Client: Which surface of my target, a DUF3768 domain-containing protein from Alphaproteobacteria, does this antibody Fv cover?

The target sequence: METQGRADPQARIRQLNDQFRKLGIGNGSTMITPGIMEKGHVFMMAALLAVRTFNDFTNGNDPYGEHDFGAFTMGGERLFFKLDYYDHSLQAHSPNAADAAVTHRVLTIMLASEY

The starting Fv: VH: EVQLQESGPSLVKPSQTLSLTCSVTGDDLDDLLWSWIRKFPGNKLEYMGYILDDETSHYHPSLKSRISITRDTSKNQYYLQLNSVTTEDTATYYCARFKLLYWGQGTSVTVSS VL: DIVLTQSPATLSVTPGDSVSLSCRASQSILFRLHWYQQKSHESPRLLIKYRSTPLSGIPSRFSGSGSGTDFTLSINSVETEDFGMYFCQQDKNRLRTFGGGTKLEIK

Folding the sequences together gives this model.
């Protein structure tokens, strides 16, 4: 019988981030920057897949352990993705990023030059 | 644990080039992005620019014509070069890791004739 | 450039007082506002990321609030180790900027 409640908010945030990024589970939306869109549809779809399959998190690119940012090279370009935590109005930061019920996640995929 | 240390001249004459080094030591040195920031007399901070792990650099527009940020991964060193300095470039210079979570101790540079 | 204006420039308080430090942006930065503390002879230290998320180990007396263009760092019951400079910083745009700082000093 497991009695331990949620003891690590960053681990919960990481779990929710991964569920949305990899599986599309949870309340969120995905944003593609103009730099990605200008590379064309094939490039954009490949970037989406690369973001979904990304697992190369390190202390240098993920110092908070939230999996909220990643970087990779594809098609000769350096790409980033990031997750931001909004409330449901999309006008303010989420009151609690570890609580899926009050959070809308925005995943943004961009060129490094747009960061 | 990672340590950052800035080094370079403490006095540079106007019109010369300021060259600073950020030396990084310790474990876990696989960082995405390294930044240079400076603090002017009067405590105003300015983000100068950054270099990525693929060696591309991005700069504050007001500095773009005279700044260069480079790295040597074999030495774990990051470099700032600021050309044609004036007394207005007198500041304490810091290097910092991605998300500005960890900063070096800073090095004071005076630009004076 | 997104200009961050911090006020007041100086706060003189007695330990135990509660204070609020203001940071105002020249255009909306949503929640991409971070707070740093810099004590004398030290490097800046990140306290609060993304408006209201404290870093691990930051005392609960520190909290951040606000939205859009108006942001506040609150310190409930100031302690002697809290005196120093406080800066806000935005990263909404590629061109990151800092506020001019608020000095928290003992009365």
């Amino acid at each position: 019988m497991e009695t331990q409640g949620r003891a690590d908010p960053q681990a919960r945030i990481r779990q929710l981030n991964d569920q949305f990024r990899k599986l599309g589970i949870g309340n969120g939306s995905t944003m593609i920057t103009p730099g990605i869109m200008e590379k064309g549809h094939v490039f954009m779809m490949a970037a989406l897949l690369a973001v979904r399959t990304f697992n190369d998190f390190t202390n240098g690119n993920d110092p908070y352990g939230e999996h909220d940012f990643g970087a990779f090279t594809m098609g000769g370009e350096r790409l980033f993705f990031k997750l931001d935590y909004y409330d449901h109005s999309l006008q303010a930061h989420s009151p609690n990023a570890a609580d899926a019920a009050v959070t809308h996640r925005v995943l943004t995929i961009m060129l490094a030059s747009e960061y | 644990e990672v340590q950052l240390q800035e080094s370079g001249p403490s006095l540079v004459k106007p019109s010369q080039t300021l060259s600073l080094t950020c030396s990084v030591t310790g474990d876990d040195l696989d960082d995405l992005l390294w930044s240079w920031i400076r603090k002017f007399p009067g405590n105003k901070l300015e983000y100068m620019g950054y270099i990525l792990d693929d060696e591309t650099s991005h700069y504050h527009p007001s500095l773009k014509s005279r700044i260069s940020i480079t790295r040597d991964t074999s030495k774990n060193q990051y470099y700032l070069q600021l050309n044609s300095v004036t007394t207005e470039d007198t500041a304490t210079y810091y290097c910092a890791r991605f998300k500005l979570l960890y900063w070096g101790q800073g090095t004071s540079v005076t630009v004076s004739s | 450039d997104i200009v961050l204006t911090q006020s007041p420039a100086t706060l003189s308080v007695t330990p135990g007082d509660s204070v609020s430090l203001s940071c105002r942006a020249s255009q909306s930065i949503l929640f991409r506002l971070h707070w740093y503390q810099q004590k004398s002879h030290e490097s800046p230290r990140l306290l609060i990321k993304y408006r209201s998320t404290p870093l691990s180990g930051i005392p609960s007396r520190f909290s951040g609030s606000g939205s859009g263009t108006d942001f506040t760092l609150s310190i409930n019951s100031v302690e002697t180790e809290d005196f120093g400079m406080y800066f806000c910083q935005q990263d909404k745009n590629r061109l990151r900027t800092f506020g001019g700082g608020t000095k928290l000093e003992i009365k």

Consultant: It covers strands, adjoining loops and a bit of helix, where aromatic residues such as Y64, F69, F80 and Y115 lie among the charged E66, D68, R78 and D84. All structures and outcomes here are computed predictions, not assay measurements. Numbering runs sequentially along each chain, without an antibody scheme, and each round is compared with the parent sequence, the best design so far.

Client: The first round pairs heavy-chain K99S with light-chain R51G. In CDR-H3, K99 lies against target P63 and Y64 and forms a salt bridge with D68, while R51 grazes target A92 and H93. What happens?

Consultant: Predicted binding is far weaker, with no reliable pose. Serine is too short and uncharged to replace lysine's contacts, which may matter, though either mutation could be responsible.

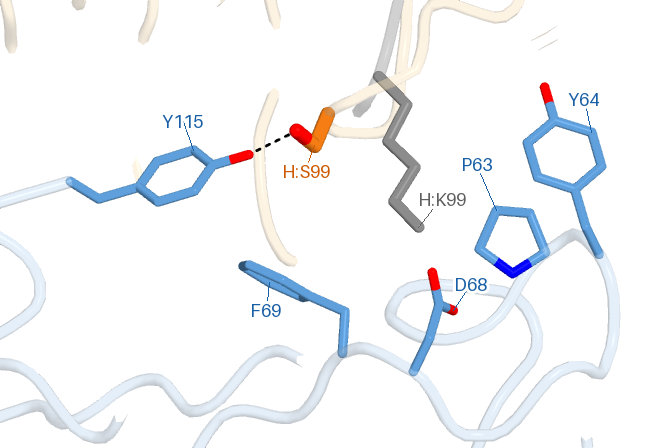
Heavy-chain K99S near target P63, Y64 and D68, with the old side chain gray, the new one orange and target residues blue. Dashes in these pictures mark polar contacts in a single prediction; the text goes by what most predictions agree on, which may be fewer bonds.

Client: What about heavy-chain L32H, L52W and F98K? L32 touches target N61, F69, A71 and F80; L52 touches target F80; and F98 meets target N61, P63, F69 and Y115.

Consultant: The variant comes out behind in the prediction, and its placement is uncertain. Polar or charged replacements probably suit this aromatic patch poorly, and tryptophan may crowd it.

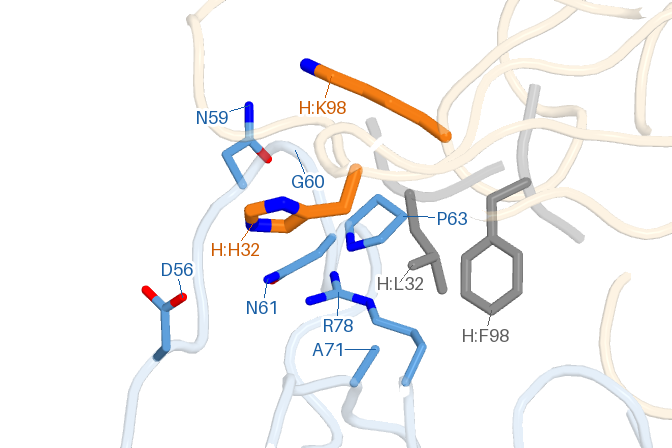
Heavy-chain L32H and F98K with target N61, P63 and A71.

Client: Next are heavy-chain D28N and D53G with light-chain R32W. D28 hydrogen-bonds to target N59, D53 pairs with target R78, and R32 pairs with target D84 near the like-charged K82.

Consultant: Predicted affinity is about unchanged. N28 and G53 make no lasting contact, and W32 only brushes target D84 and Y86. Heavy-chain L32 loses some packing, but heavy-chain R97 gains a hydrogen bond to the target G60 backbone, perhaps compensating. The parent sequence stays.

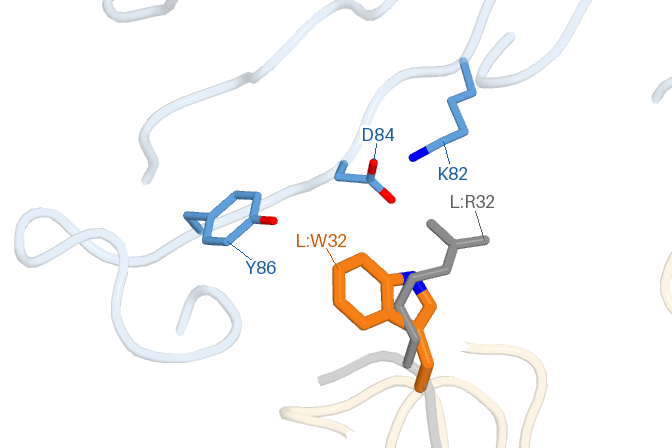
Light-chain R32W beside target K82, D84 and Y86.

Client: And heavy-chain D53S with light-chain K49L? D53 has that bridge to target R78, while K49, a framework residue, rests on target Y64 and pairs with E66.

Consultant: Predicted affinity falls sharply, leaving no dependable pose. Since losing D53 is tolerated in the previous combination, I suspect the lost lysine charge, but it isn't changed alone.

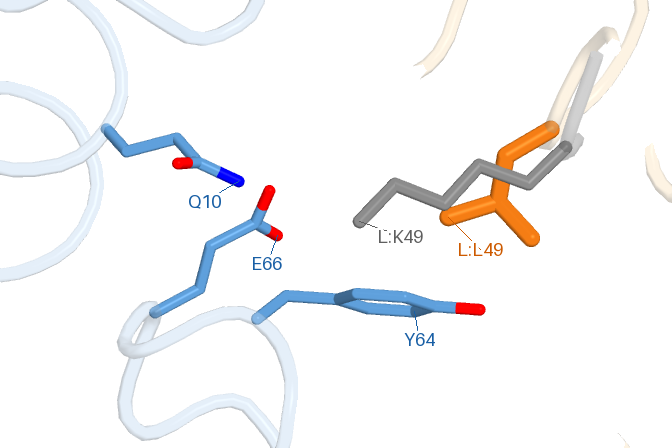
Light-chain K49L, overlaid on the parent pose, with target Y64 and E66.

Client: Round five combines heavy-chain D31Q and F98G with light-chain R32I. D31 touches target G60, F98 lies against the target patch around P63 and F69, and R32 pairs with target D84.

Consultant: The modelled interface deteriorates greatly, and new contacts can't be assigned. Glycine removes a whole ring and isoleucine a charge, so several losses may add up.

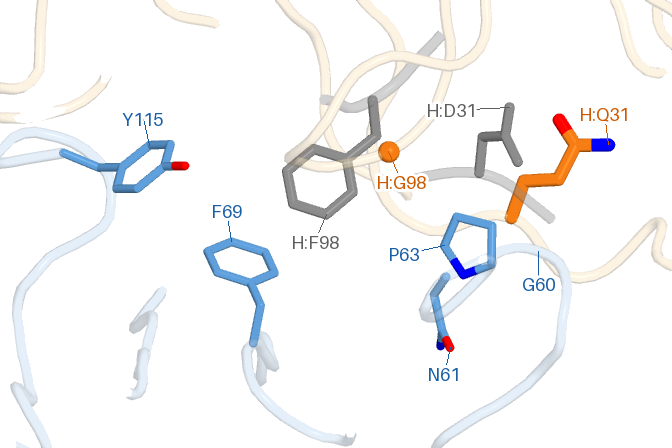
Heavy-chain F98G and D31Q with target G60, P63 and F69.

Client: How does heavy-chain D30S fare alone? This CDR-H1 aspartate skims target T58 and G60.

Consultant: It comes out about level in the prediction and isn't kept. Serine finds no stable partner, and light-chain Y50 loses its contact with target H93. The aspartate seems to contribute little in this parent sequence.

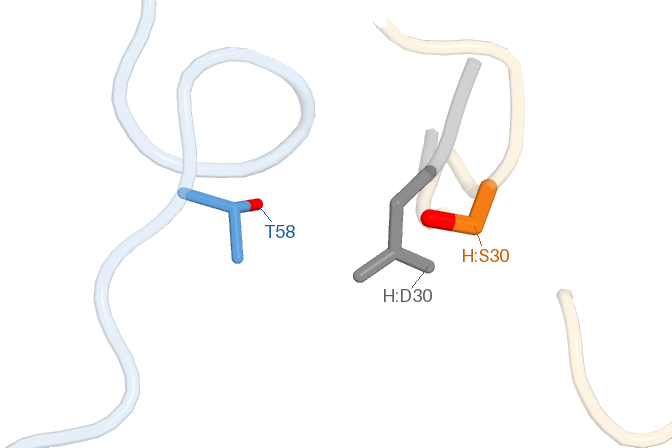
Heavy-chain D30S near target T58.

Client: Then come heavy-chain D31N and D54E, whose aspartates touch target G60 and R78, respectively.

Consultant: Predicted binding is much weaker, without a trustworthy pose. Both mutations are chemically conservative, and the contacts don't explain so large an effect.

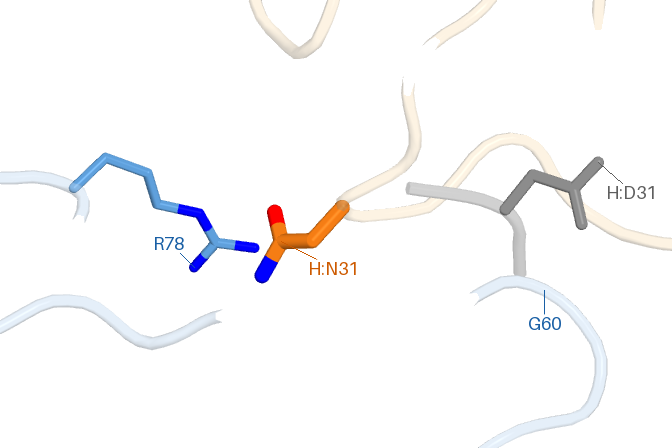
Heavy-chain D31N, overlaid on the parent pose, with target G60 and R78.

Client: What does heavy-chain F98Y do by itself? The phenylalanine sits among target N61, P63, F69 and Y115.

Consultant: Predicted affinity falls, and the pose becomes uncertain. Tyrosine adds only a hydroxyl, so I infer that the site lacks room or a hydrogen-bond partner for it.

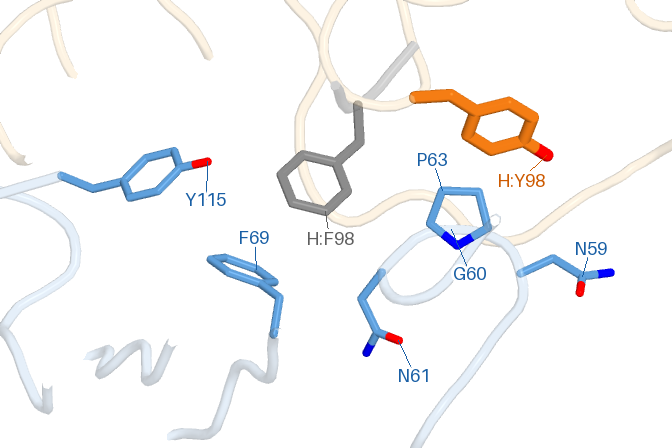
Heavy-chain F98Y among target N61, P63, F69 and Y115.

Client: Round nine has heavy-chain Y50L and light-chain F31N. Y50 lightly touches target A112 and Y115, while F31, in CDR-L1, lies against target Y86, A92 and H93.

Consultant: This pair comes out behind in the prediction, with no clear placement. Asparagine probably can't replace the ring's broad nonpolar contact, although Y50L may contribute too.

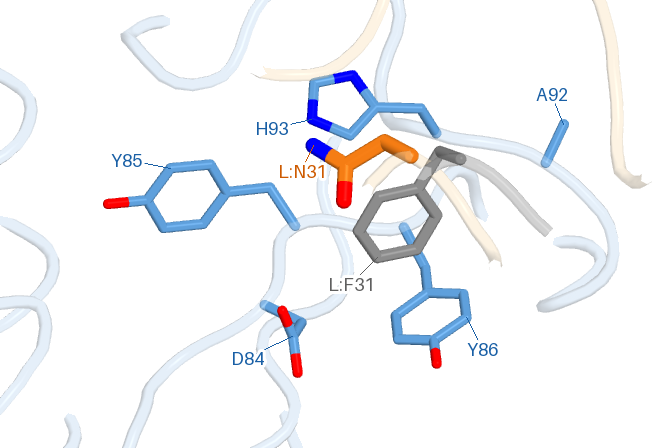
Light-chain F31N, overlaid on the parent pose, with target Y86, A92 and H93.

Client: And heavy-chain K99Y with light-chain R96M? K99 bridges to target D68, while R96, in CDR-L3, rests against target Y115 and hydrogen-bonds to it.

Consultant: There is a large fall in predicted affinity, and no settled pose. Both replacements keep bulk but drop a positive charge, suggesting that size can't substitute for these polar interactions.

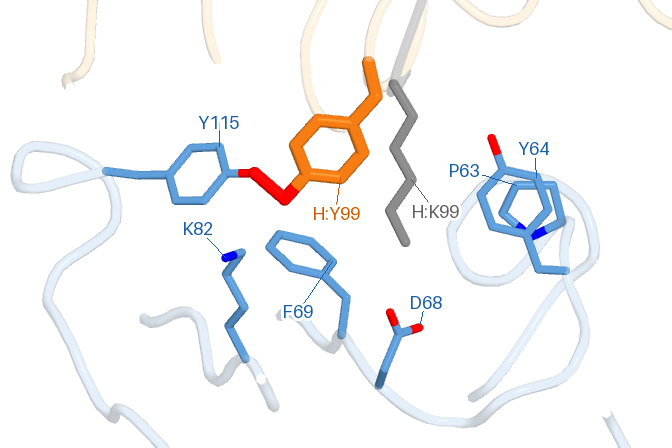
Heavy-chain K99Y with target Y64, D68 and Y115.

Client: Next is heavy-chain L32P, at the CDR-H1 leucine touching target N61, F69, A71 and F80.

Consultant: The modelled interface improves greatly, and this becomes the parent sequence. Proline keeps those contacts except A71. Heavy-chain D30 gains a hydrogen bond to target T58, though some packing elsewhere goes. Proline restricts the backbone, so it may hold the loop in a suitable shape while staying nonpolar against the rings.

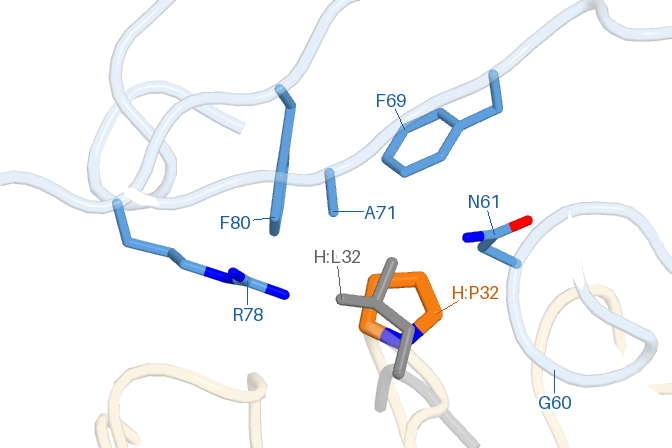
Heavy-chain L32P with target N61, F69, A71 and F80.

Client: What about heavy-chain R97L? This CDR-H3 arginine just reaches target N59 and G60.

Consultant: Predicted binding is far weaker. Leucine makes no persistent contact, and heavy-chain D30 now sits near the like-charged target D56. The contacts hardly explain the size of the loss, but arginine may support the loops or offset nearby acids.

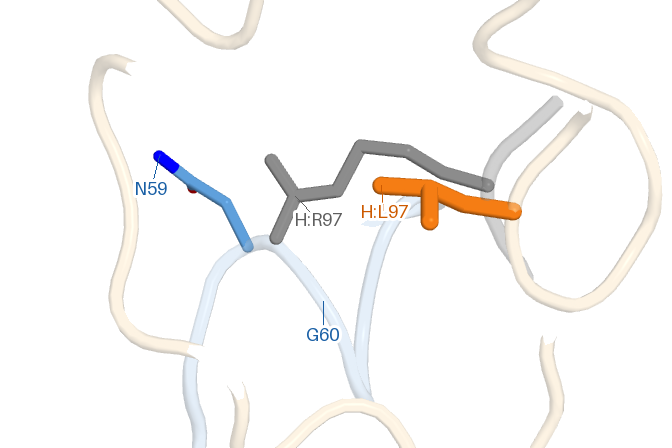
Heavy-chain R97L near target N59 and G60.

Client: Round thirteen pairs heavy-chain L29D and D31A. L29 has no regular target partner, and D31 touches target G60.

Consultant: Predicted affinity rises, and both carry forward. Alanine keeps the G60 contact, while D29 still has no partner. Heavy-chain Y50 and R97 gain hydrogen bonds to the target backbone at Y115 and N59, respectively. Moving the charge may help the loop settle, but neither mutation can take sole credit.

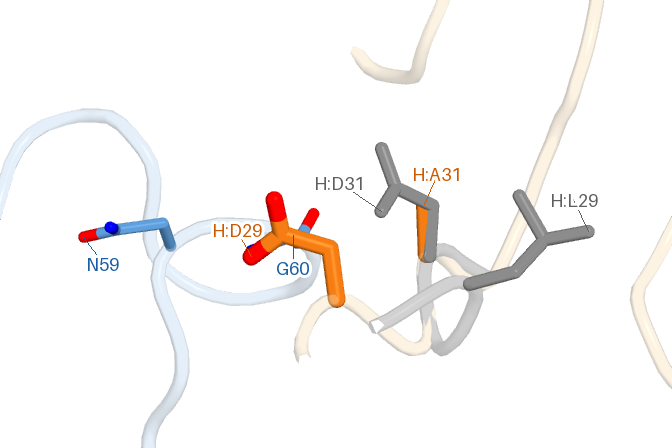
Heavy-chain D31A and L29D with target N59 and G60.

Client: And heavy-chain D53Y with D54E, in CDR-H2? Both aspartates touch target R78, with D53 forming the salt bridge and also meeting target F80.

Consultant: Predicted binding stays about the same, so neither is kept. The pose shifts: Y53 lies against target R78, F80 and A112, and E54 meets target S113. New packing may balance the lost salt bridge and heavy-chain Y50's lost hydrogen bond.

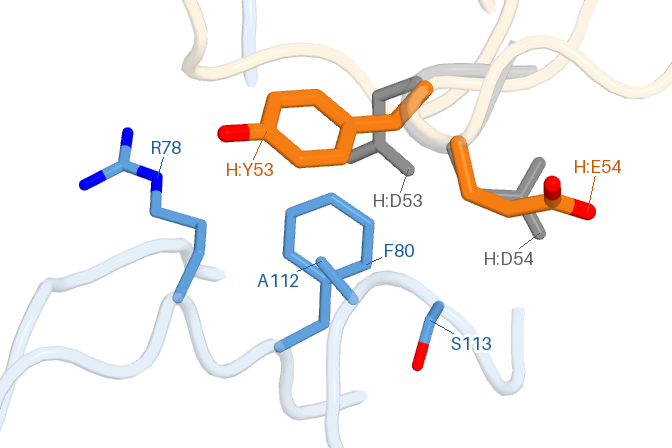
Heavy-chain D53Y and D54E with target R78, F80, A112 and S113, the old binder overlaid on the new pose.

Client: How about light-chain L30I, where the CDR-L1 leucine grazes target Q91?

Consultant: Predicted affinity holds roughly steady, and the parent sequence stands. Isoleucine sits more fully against Q91, but nonpolar contact with this polar loop residue apparently adds little.

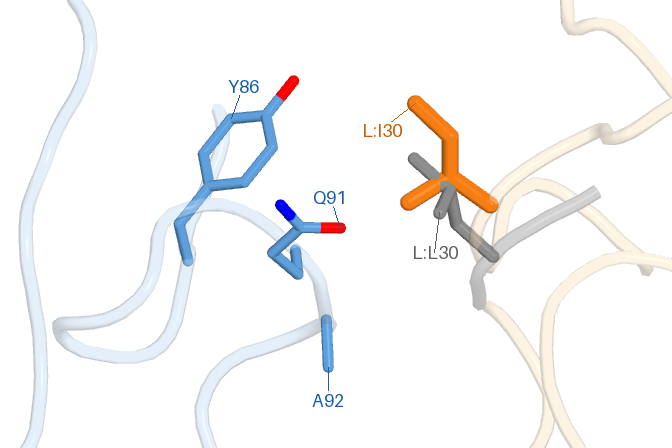
Light-chain L30I near target Y86, Q91 and A92.

Client: Next come heavy-chain L33E and S57T with light-chain P54R. Only L33 has a consistent target contact, against Y115.

Consultant: The trio comes out ahead in the prediction and carries forward. E33 keeps that packing and adds a hydrogen bond to Y115, while T57 and R54 have no steady partners. Heavy-chain D29 now engages target T58 and N59, although heavy-chain D53 and F98 lose some packing. Glutamate plausibly suits a tyrosine that offers both a ring and polar groups, but its effect isn't isolated.

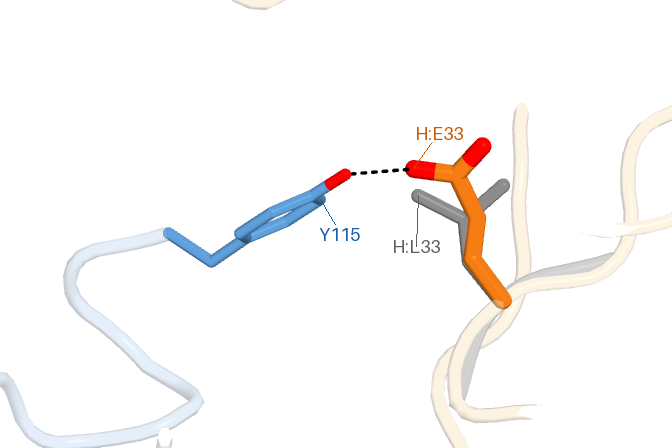
Heavy-chain L33E beside target Y115.

Client: What does light-chain R51A do? In this parent sequence, that CDR-L2 arginine has no stable target contact.

Consultant: Predicted binding is stronger, and the mutation stays. Alanine has no partner either, but light-chain S67, in the framework, now hydrogen-bonds to the target Q91 backbone and touches A92. Removing a bulky charged side chain may let that edge approach. This also hints that K99S drives the first round's loss, though glycine differs from alanine.

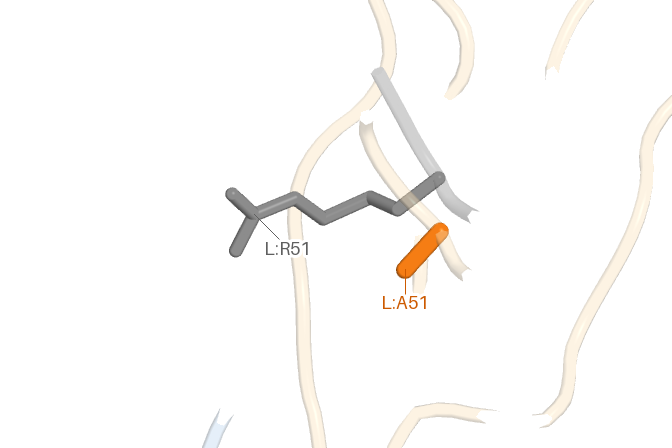
Light-chain R51A, with no target residue near enough to draw.

Client: Which design is best overall?

Consultant: The one carrying heavy-chain L29D, D31A, L32P, L33E and S57T with light-chain R51A and P54R. It comes out far ahead of the start in the prediction, with a confidently modelled interface.

Its sequence: VH: EVQLQESGPSLVKPSQTLSLTCSVTGDDDDAPEWSWIRKFPGNKLEYMGYILDDETTHYHPSLKSRISITRDTSKNQYYLQLNSVTTEDTATYYCARFKLLYWGQGTSVTVSS VL: DIVLTQSPATLSVTPGDSVSLSCRASQSILFRLHWYQQKSHESPRLLIKYASTRLSGIPSRFSGSGSGTDFTLSINSVETEDFGMYFCQQDKNRLRTFGGGTKLEIK

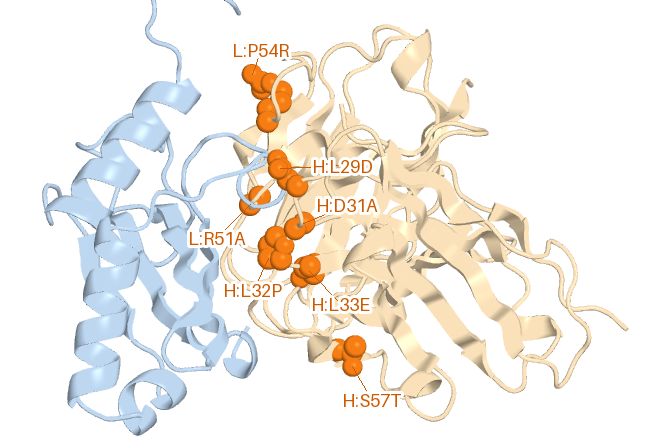
The whole final complex, with the target pale blue, the binder pale orange and side chains that differ from the start as orange spheres.

Client: So what does this target want from a binder?

Consultant: The predictions favor nonpolar side chains against the target patch around P63, F69 and F80: proline at heavy-chain 32 and phenylalanine at heavy-chain 98. They also favor arginine at heavy-chain 97, beside the target N59 backbone, and a small alanine at light-chain 51. Single mutations support each of these.

Evidence from combined mutations is less certain. It favors lysines at heavy-chain 99 and light-chain 49 for target D68 and E66, a ring at light-chain 31 against target Y86 and H93, and hydrogen-bond partners for target Y115 at heavy-chain 33 and light-chain 96. The salt bridge to target R78 looks more replaceable. For predicted affinity, avoid stripping the positive charges facing the target's acidic loop, replacing heavy-chain R97 just because its contacts look sparse, or making heavy-chain F98 smaller or more polar.